Scientist: Which surface of the target, a JAB-like toxin 1 domain-containing protein, does this minibinder cover?
Target: MILFLYNGKELNYFHFLAVNTNKEWNYSKLFKDGIFGDTTLYLITSQHRIGDVTTHGIPENYAKNGYTWLETGHSHPFGFLMKESGYFSTNWPSGFNSSGTIKPGDGDRKTFENNKAIMPEKAWIFLPTQQNPNIIYYNDKKFWFPNQNKENVHQ
Starting binder: MKLYYGAYGLMTEEEKEKIKSYSEEELEKLKDELYKRKRKRNYELLPYYKDFTEEELEKFVEKMKKENPDLKEALENYKETKKELKQ

The two are predicted to dock like this:
């Protein structure tokens, strides 16, 4: 699914979807100065999967074509339990161990690293299964919690 | 095999420590309990989209449902959460 929204409630739509489904959702906000005025794009994407989400390359393409990628994040809905030998989906970004050390392989960390030239300074994960904190920030090197804040999520 | 879709934020610390040793029956009971806790958490998270009326959410879902089968589920879960608020 690909949604372009323009009504000023785009992050609220993301929260509605993330809280009320068991799927991962991606959110992106992009901005371009232009002759006809400024353009702000809001993009919500999903693969309708619990443990995986894609941008479909769309915000990346805008960022390579004159847009500034202002904000990006995704949700981790219900985690999943893998019996004994499977992946153990967690609240923190993939590509990190729970300790915060880097875990080799594909995932949220590696995707950030591969796109660092066009990414915002940080990305976030919204956690509709937690109350406080319900957001994790990350980049290609670390993840962290906004420990002292009940800020509305993405700042 | 049954995949459980839960999150650590809904589990107690004891559950997190013991879950690797749970039997299938214990995992099924935990799954049921975690769905109950998720409904309560959905109520607690309503402020993240408090600016919407139910009508606005219905219009959003109707506009998008051809492209997104999960939207009907989302609206149903929201309405169930709102029923708990009124009780």
């Amino acid at each position: 699914m690909i949604l372009f929204l323009y009504n000023g409630k785009e992050l609220n739509y993301f929260h509605f979807l993330a809280v009320n489904t068991n799927k991962e959702w991606n959110y992106s906000k992009l901005f371009k100065d232009g002759i006809f005025g400024d353009t702000t794009l809001y993009l919500i994407t999903s693969q309708h999967r619990i443990g995986d989400v894609t941008t479909h390359g769309i915000p990346e393409n805008y960022a390579k074509n004159g847009y500034t990628w202002l904000e990006t994040g995704h949700s981790h809905p219900f985690g999943f339990l893998m019996k004994e030998s499977g992946y153990f989906s967690t609240n923190w970004p993939s590509g990190f161990n729970s300790s915060g050390t880097i875990k080799p392989g594909d995932g949220d960390r590696k995707t950030f690293e591969n796109n660092k030239a066009i990414m915002p300074e940080k990305a976030w994960i919204f956690l509709p299964t937690q109350q406080n904190p319900n957001i994790i920030y990350y980049n290609d090197k670390k993840f962290w919690f906004p420990n002292q804040n009940k800020e509305n999520v993405h700042q | 095999m049954k995949l459980y879709y839960g999150a650590y934020g809904l589990m107690t610390e004891e559950e997190k420590e013991k879950i690797k040793s749970y039997s299938e029956e214990e995992l099924e009971k935990l799954k049921d309990e975690l769905y109950k806790r998720k409904r309560k958490r959905n109520y607690e998270l309503l402020p993240y989209y408090k600016d919407f009326t139910e009508e606005e959410l219905e219009k959003f879902v109707e506009k998008m449902k051809k492209e997104n089968p999960d939207l009907k589920e989302a609206l149903e879960n929201y309405k169930e959460t709102k029923k708990e608020l009124k009780q």

Colleague: It covers a helical face bearing the target's Y13, F16 and V19, plus loops around F78 and T129. All structures and binding effects here are computed, not measured, and could be mistaken.

Scientist: Each step makes replacements in the binder and is compared with the reference, the best design so far. Does K38->Y, in helix 2, bind more tightly?

Colleague: Yes, tighter binding is predicted, so Y38 stays. Like lysine, tyrosine hydrogen-bonds to the target's V19 backbone and meets F78 and T129, but as the binder shifts it also lies against V19 and P128. A ring probably fills this largely nonpolar patch better.

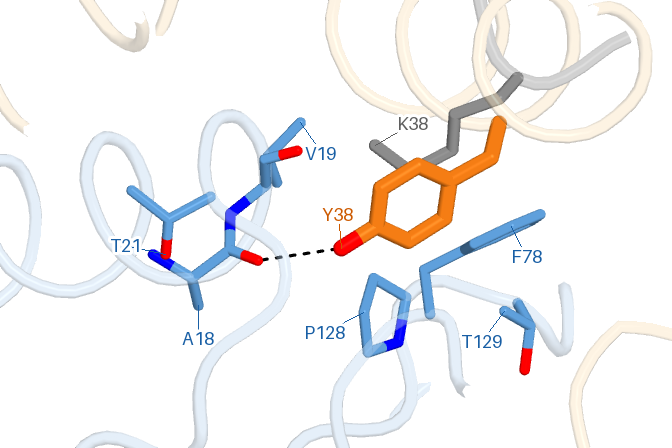
K38->Y near the target's V19, F78, P128 and T129, with the old side chain gray, the new orange and target residues blue. These views use one predicted model apiece and draw its polar contacts as dashes; some don't hold up in repeat predictions, and the text doesn't count them.

Scientist: Might A7->D with M64->Y bind more poorly?

Colleague: No, it should bind better, and both are kept. Loop residue A7 rested on the target's F78, whereas aspartate only grazes that area. In helix 3, Y64 keeps methionine's contact with the target's I2 and adds a hydrogen bond to the L3 backbone. That may help, but neither replacement is isolated.

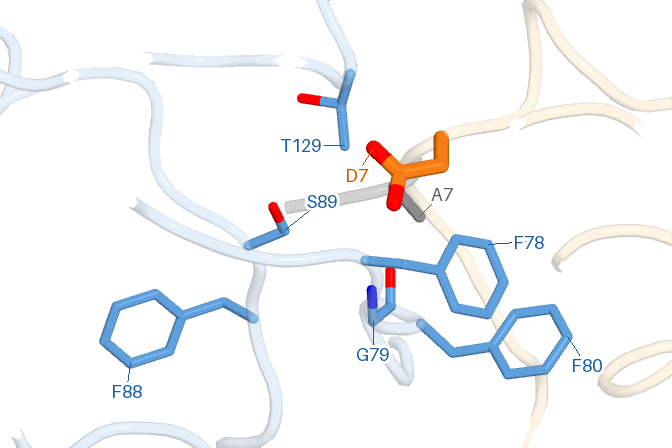
A7->D beside the target's F78, G79, F80 and T129.

Scientist: How would you classify the effect of T81->V?

Colleague: Predicted binding decreases, so the reference stands. Neither residue at this helix 4 position holds a lasting target contact. The binder shifts and its Y35 loses hydrogen bonds to the target's N20 and T21 backbone, so the effect seems indirect.

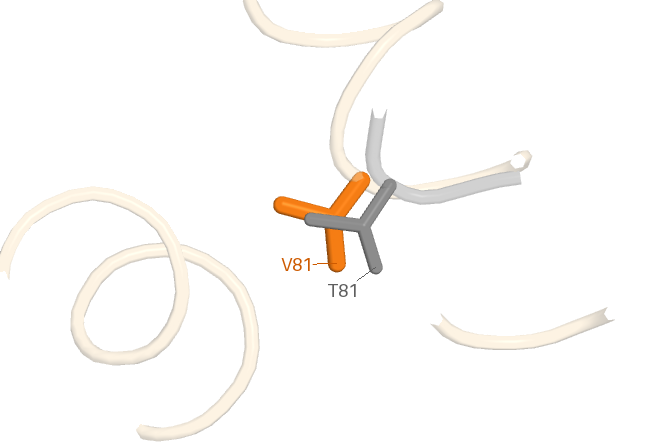
T81->V, with no target residue close enough to draw.

Scientist: Is L85->E worse than the reference?

Colleague: Yes, far worse in the predictions, with no reliable placement on the target. L85, also in helix 4, has no persistent target contact, so contacts don't explain this. A charge might disturb the binder's own packing.

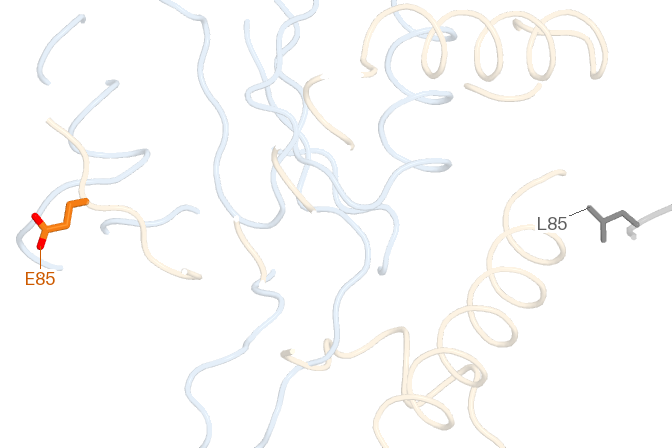
L85->E laid onto the earlier pose, with no target residue close enough to draw.

Scientist: If F60->Y were built, would it beat the reference?

Colleague: Probably not; it is expected to fall short. From helix 3, F60 nestles among the target's I2, F4, Y13, F16 and L17. Tyrosine hydrogen-bonds to N7 but retains only Y13 from that cluster, as the pose moves. The hydroxyl seems to draw the ring out of a hydrophobic seat.

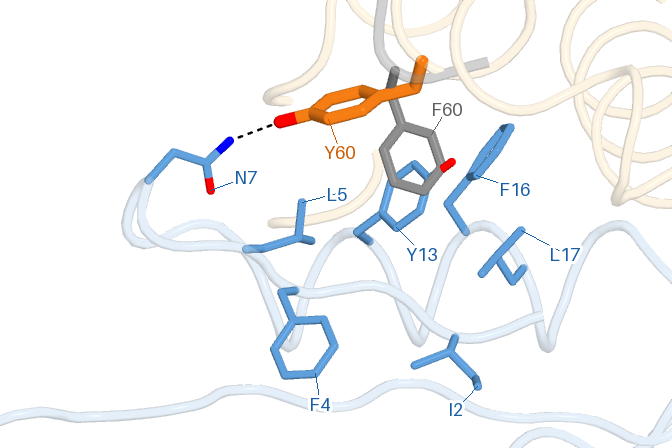
F60->Y among the target's I2, F4, N7, Y13, F16 and L17.

Scientist: Is L3->Y with F52->W likely to be harmful?

Colleague: Yes, the pair is predicted to hurt. Both sit in loops. Position 3 trades a glancing contact with the target's L81 for one with W92. Tryptophan keeps F52's contacts with the target's N12 and Y13 and adds K9 and F16, but the binder moves and its Y35 and Y38 lose hydrogen bonds. Either replacement could be responsible.

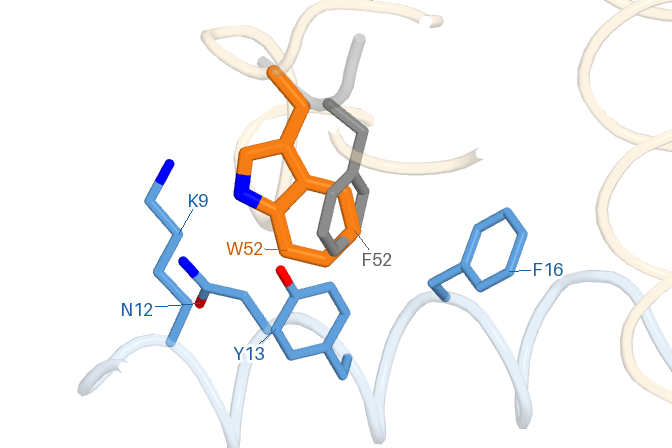
F52->W by the target's K9, N12, Y13 and F16.

Scientist: Does K31->W, in helix 2, tighten binding?

Colleague: No, modelled binding is weaker. Lysine just brushes the target's F78, while tryptophan leans on F78 and N22. The binder's Y35 loses its hydrogen bond to the N20 backbone, so the bulky ring may disturb its neighbor.

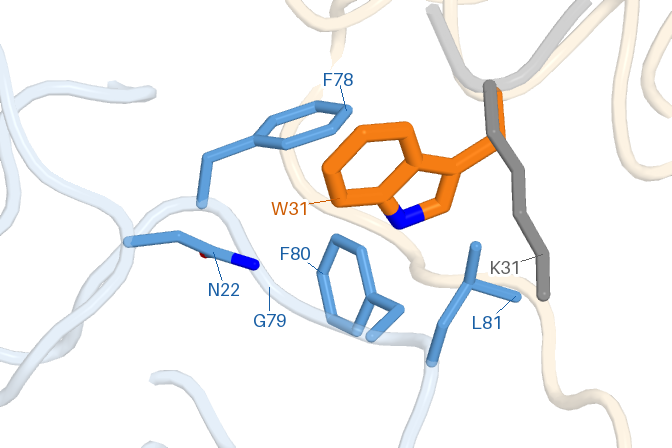
K31->W near the target's N22 and F78.

Scientist: Would you expect poorer binding from F52->D?

Colleague: Yes, poorer binding is expected. Aspartate gives up phenylalanine's contacts with the target's N12 and Y13 and forms no lasting ones. A short, charged side chain is probably a poor cover for Y13's ring.

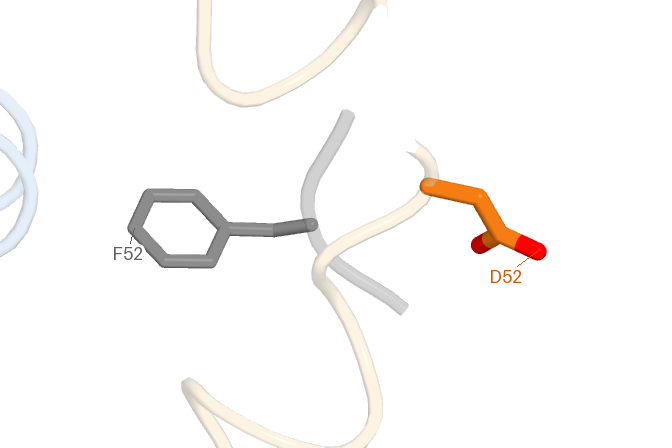
F52->D, with the old binder laid onto the new pose and no target residue close enough to draw.

Scientist: What about Y38->K with Y64->M: increased, decreased or unchanged?

Colleague: Sharply decreased, by prediction, and no dependable bound arrangement emerges. The pair removes the rings lying against the target's F78 and I2, leaving the starting binder plus D7. This suggests D7 relies on one or both tyrosines.

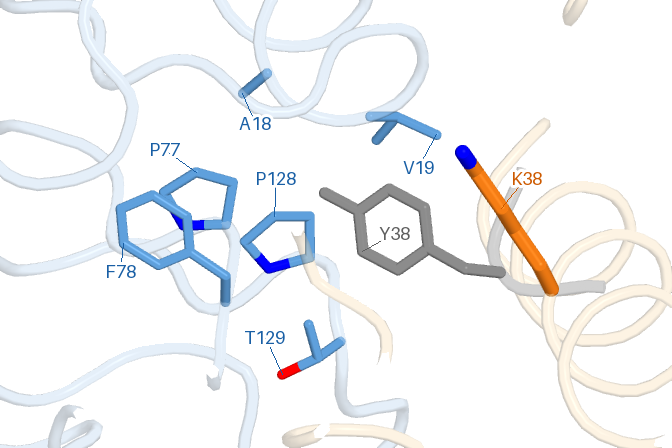
Y38->K near the target's A18, V19, F78, P128 and T129.

Scientist: Is R41->E a worse binder than the reference?

Colleague: Yes, it is predicted to be much worse, and its position on the target becomes uncertain. R41, in helix 2, hydrogen-bonds to the target's T129 backbone and lies along T129 and Q131. Glutamate is shorter and cannot donate to a backbone carbonyl, which may explain the loss.

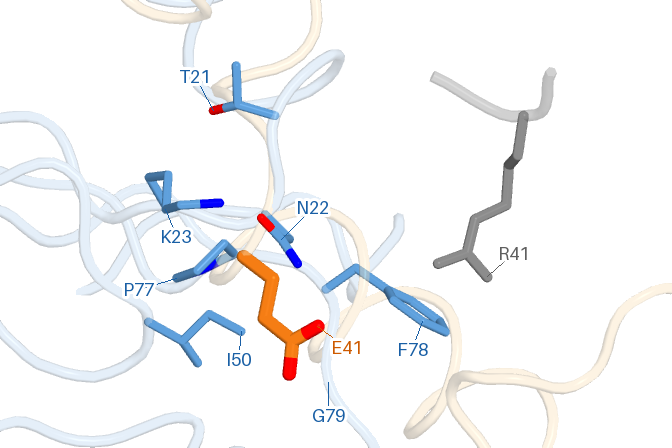
R41->E laid onto the earlier pose, near the target's T21, N22, K23 and F78.

Scientist: Would Y35->L with P69->Y outdo the reference?

Colleague: Probably not; predicted binding falls. Y35 hydrogen-bonds to the target's backbone from N20 to N22 and touches F78, while leucine meets only F80. Loop residue P69 rests against the target's H48, a contact tyrosine doesn't sustain. The pose shifts, and either loss might matter.

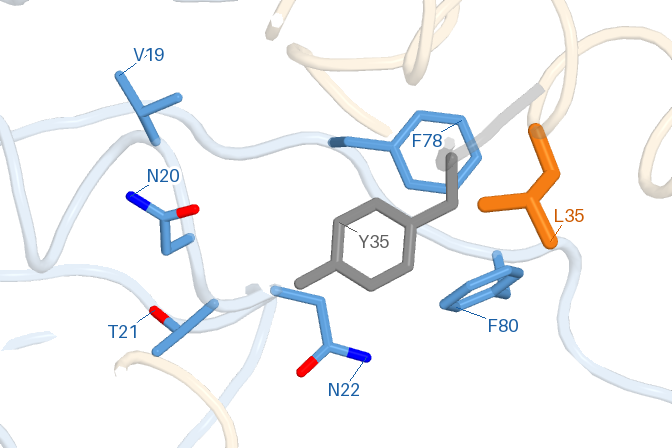
Y35->L near the target's N20, T21, N22, F78 and F80.

Scientist: Is Y64->W with N77->Y likely to do harm?

Colleague: Yes, a large loss is predicted. Tryptophan contacts the target's I2 and L3 but lacks Y64's hydrogen bond to the L3 backbone. In helix 4, Y77 still touches the target's N20, without asparagine's backbone hydrogen bond. Bulk apparently fails to compensate, though the blame can't be divided.

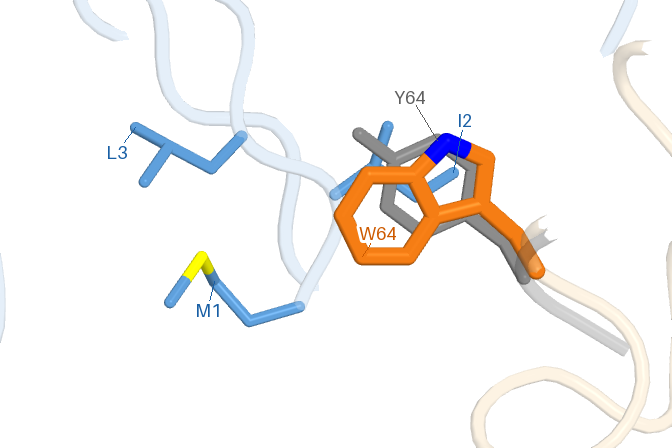
Y64->W beside the target's M1, I2 and L3.

Scientist: Does Y35->D with F60->Y bind more tightly?

Colleague: No, computed binding is far weaker, with no trustworthy pose. F60->Y was already unfavorable alone. Aspartate probably compounds that, lacking both Y35's reach to the target's backbone and its ring against F78.

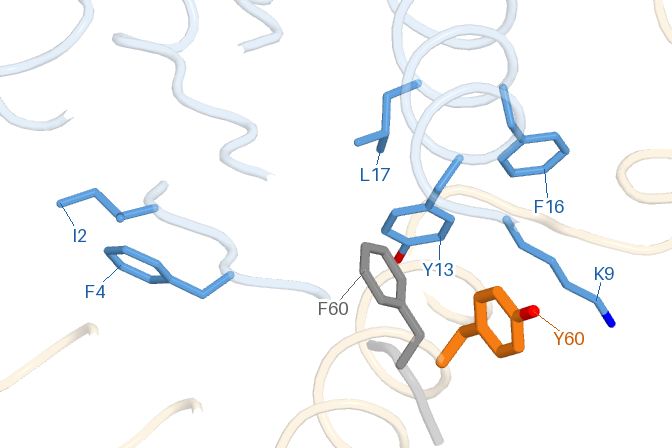
F60->Y near the target's I2, F4, Y13, F16 and L17.

Scientist: Might Y43->I with F52->V bind more poorly?

Colleague: No, it should bind better, and it becomes the reference. Position 43, in helix 2, has no stable target contact either way. Valine retains the target's N12 and Y13 and adds K9. The binder resettles: its L45 gains the target's V19 and P128, while its Y35 gains F80 and loses the bonds to N20 and T21. A compact nonpolar residue may suit position 52, but I43 could contribute indirectly.

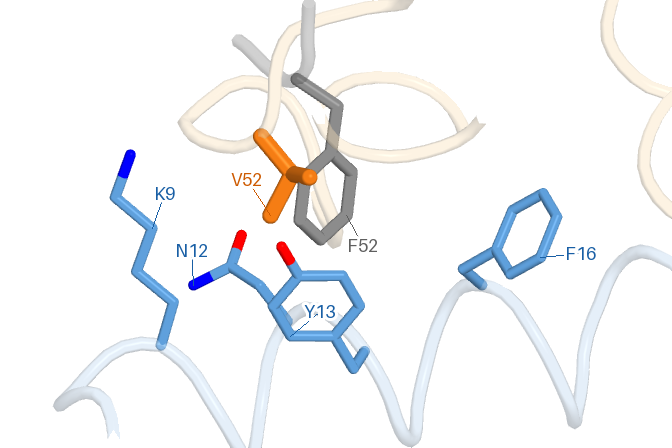
F52->V by the target's K9, N12, Y13 and F16.

Scientist: How do you classify Y48->L with F60->L?

Colleague: As a large predicted decrease. Y48, in helix 2, contacts the target's H15, F126 and N134, with hydrogen bonds to H15 and N134; leucine only skims N20 as the binder moves. L60 keeps the target's F16 but loses L5, Y13 and L17. Leucine may be too small at either site or both.

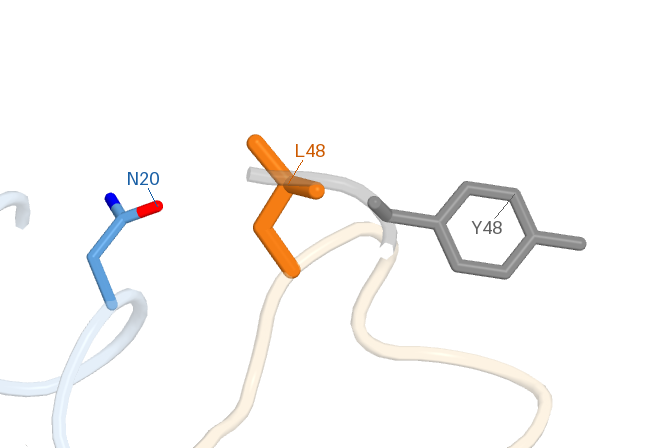
Y48->L near the target's N20, with the old binder laid onto the new pose.

Scientist: Which design is best overall?

Colleague: The one carrying A7->D, K38->Y, Y43->I, F52->V and M64->Y. It is predicted to bind far better than the start, with a confidently modelled interface.
Final binder: MKLYYGDYGLMTEEEKEKIKSYSEEELEKLKDELYKRYRKRNIELLPYYKDVTEEELEKFVEKYKKENPDLKEALENYKETKKELKQ

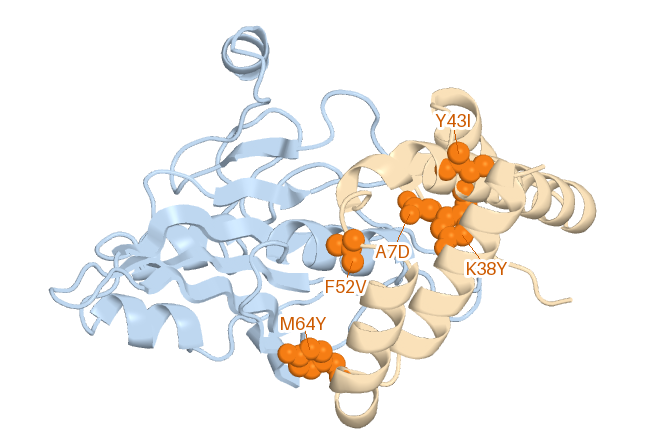
The final complex, with the target pale blue, the binder pale orange and side chains that differ from the start as orange spheres.

Scientist: So what does this target want from a binder?

Colleague: The predictions favor phenylalanine at binder position 60 against the target's Y13, F16 and L17, tyrosine at 38 against F78 and F80, and arginine at 41 bonding to the backbone of the P128 to Q130 loop. With less certainty, since they come from paired replacements, they favor tyrosine at 48 by the target's H15 and N134, tyrosine at 64 along its first strand, and valine at 52 by Y13. The binder's Y35, Y49 and N77 also support the modelled interface.

They disfavor acidic residues at 41, 52 and 85, a hydroxyl at 60, and tryptophan at 31. Extra contacts alone don't ensure a predicted gain, and positions away from the target, such as 81 and 85, still need care.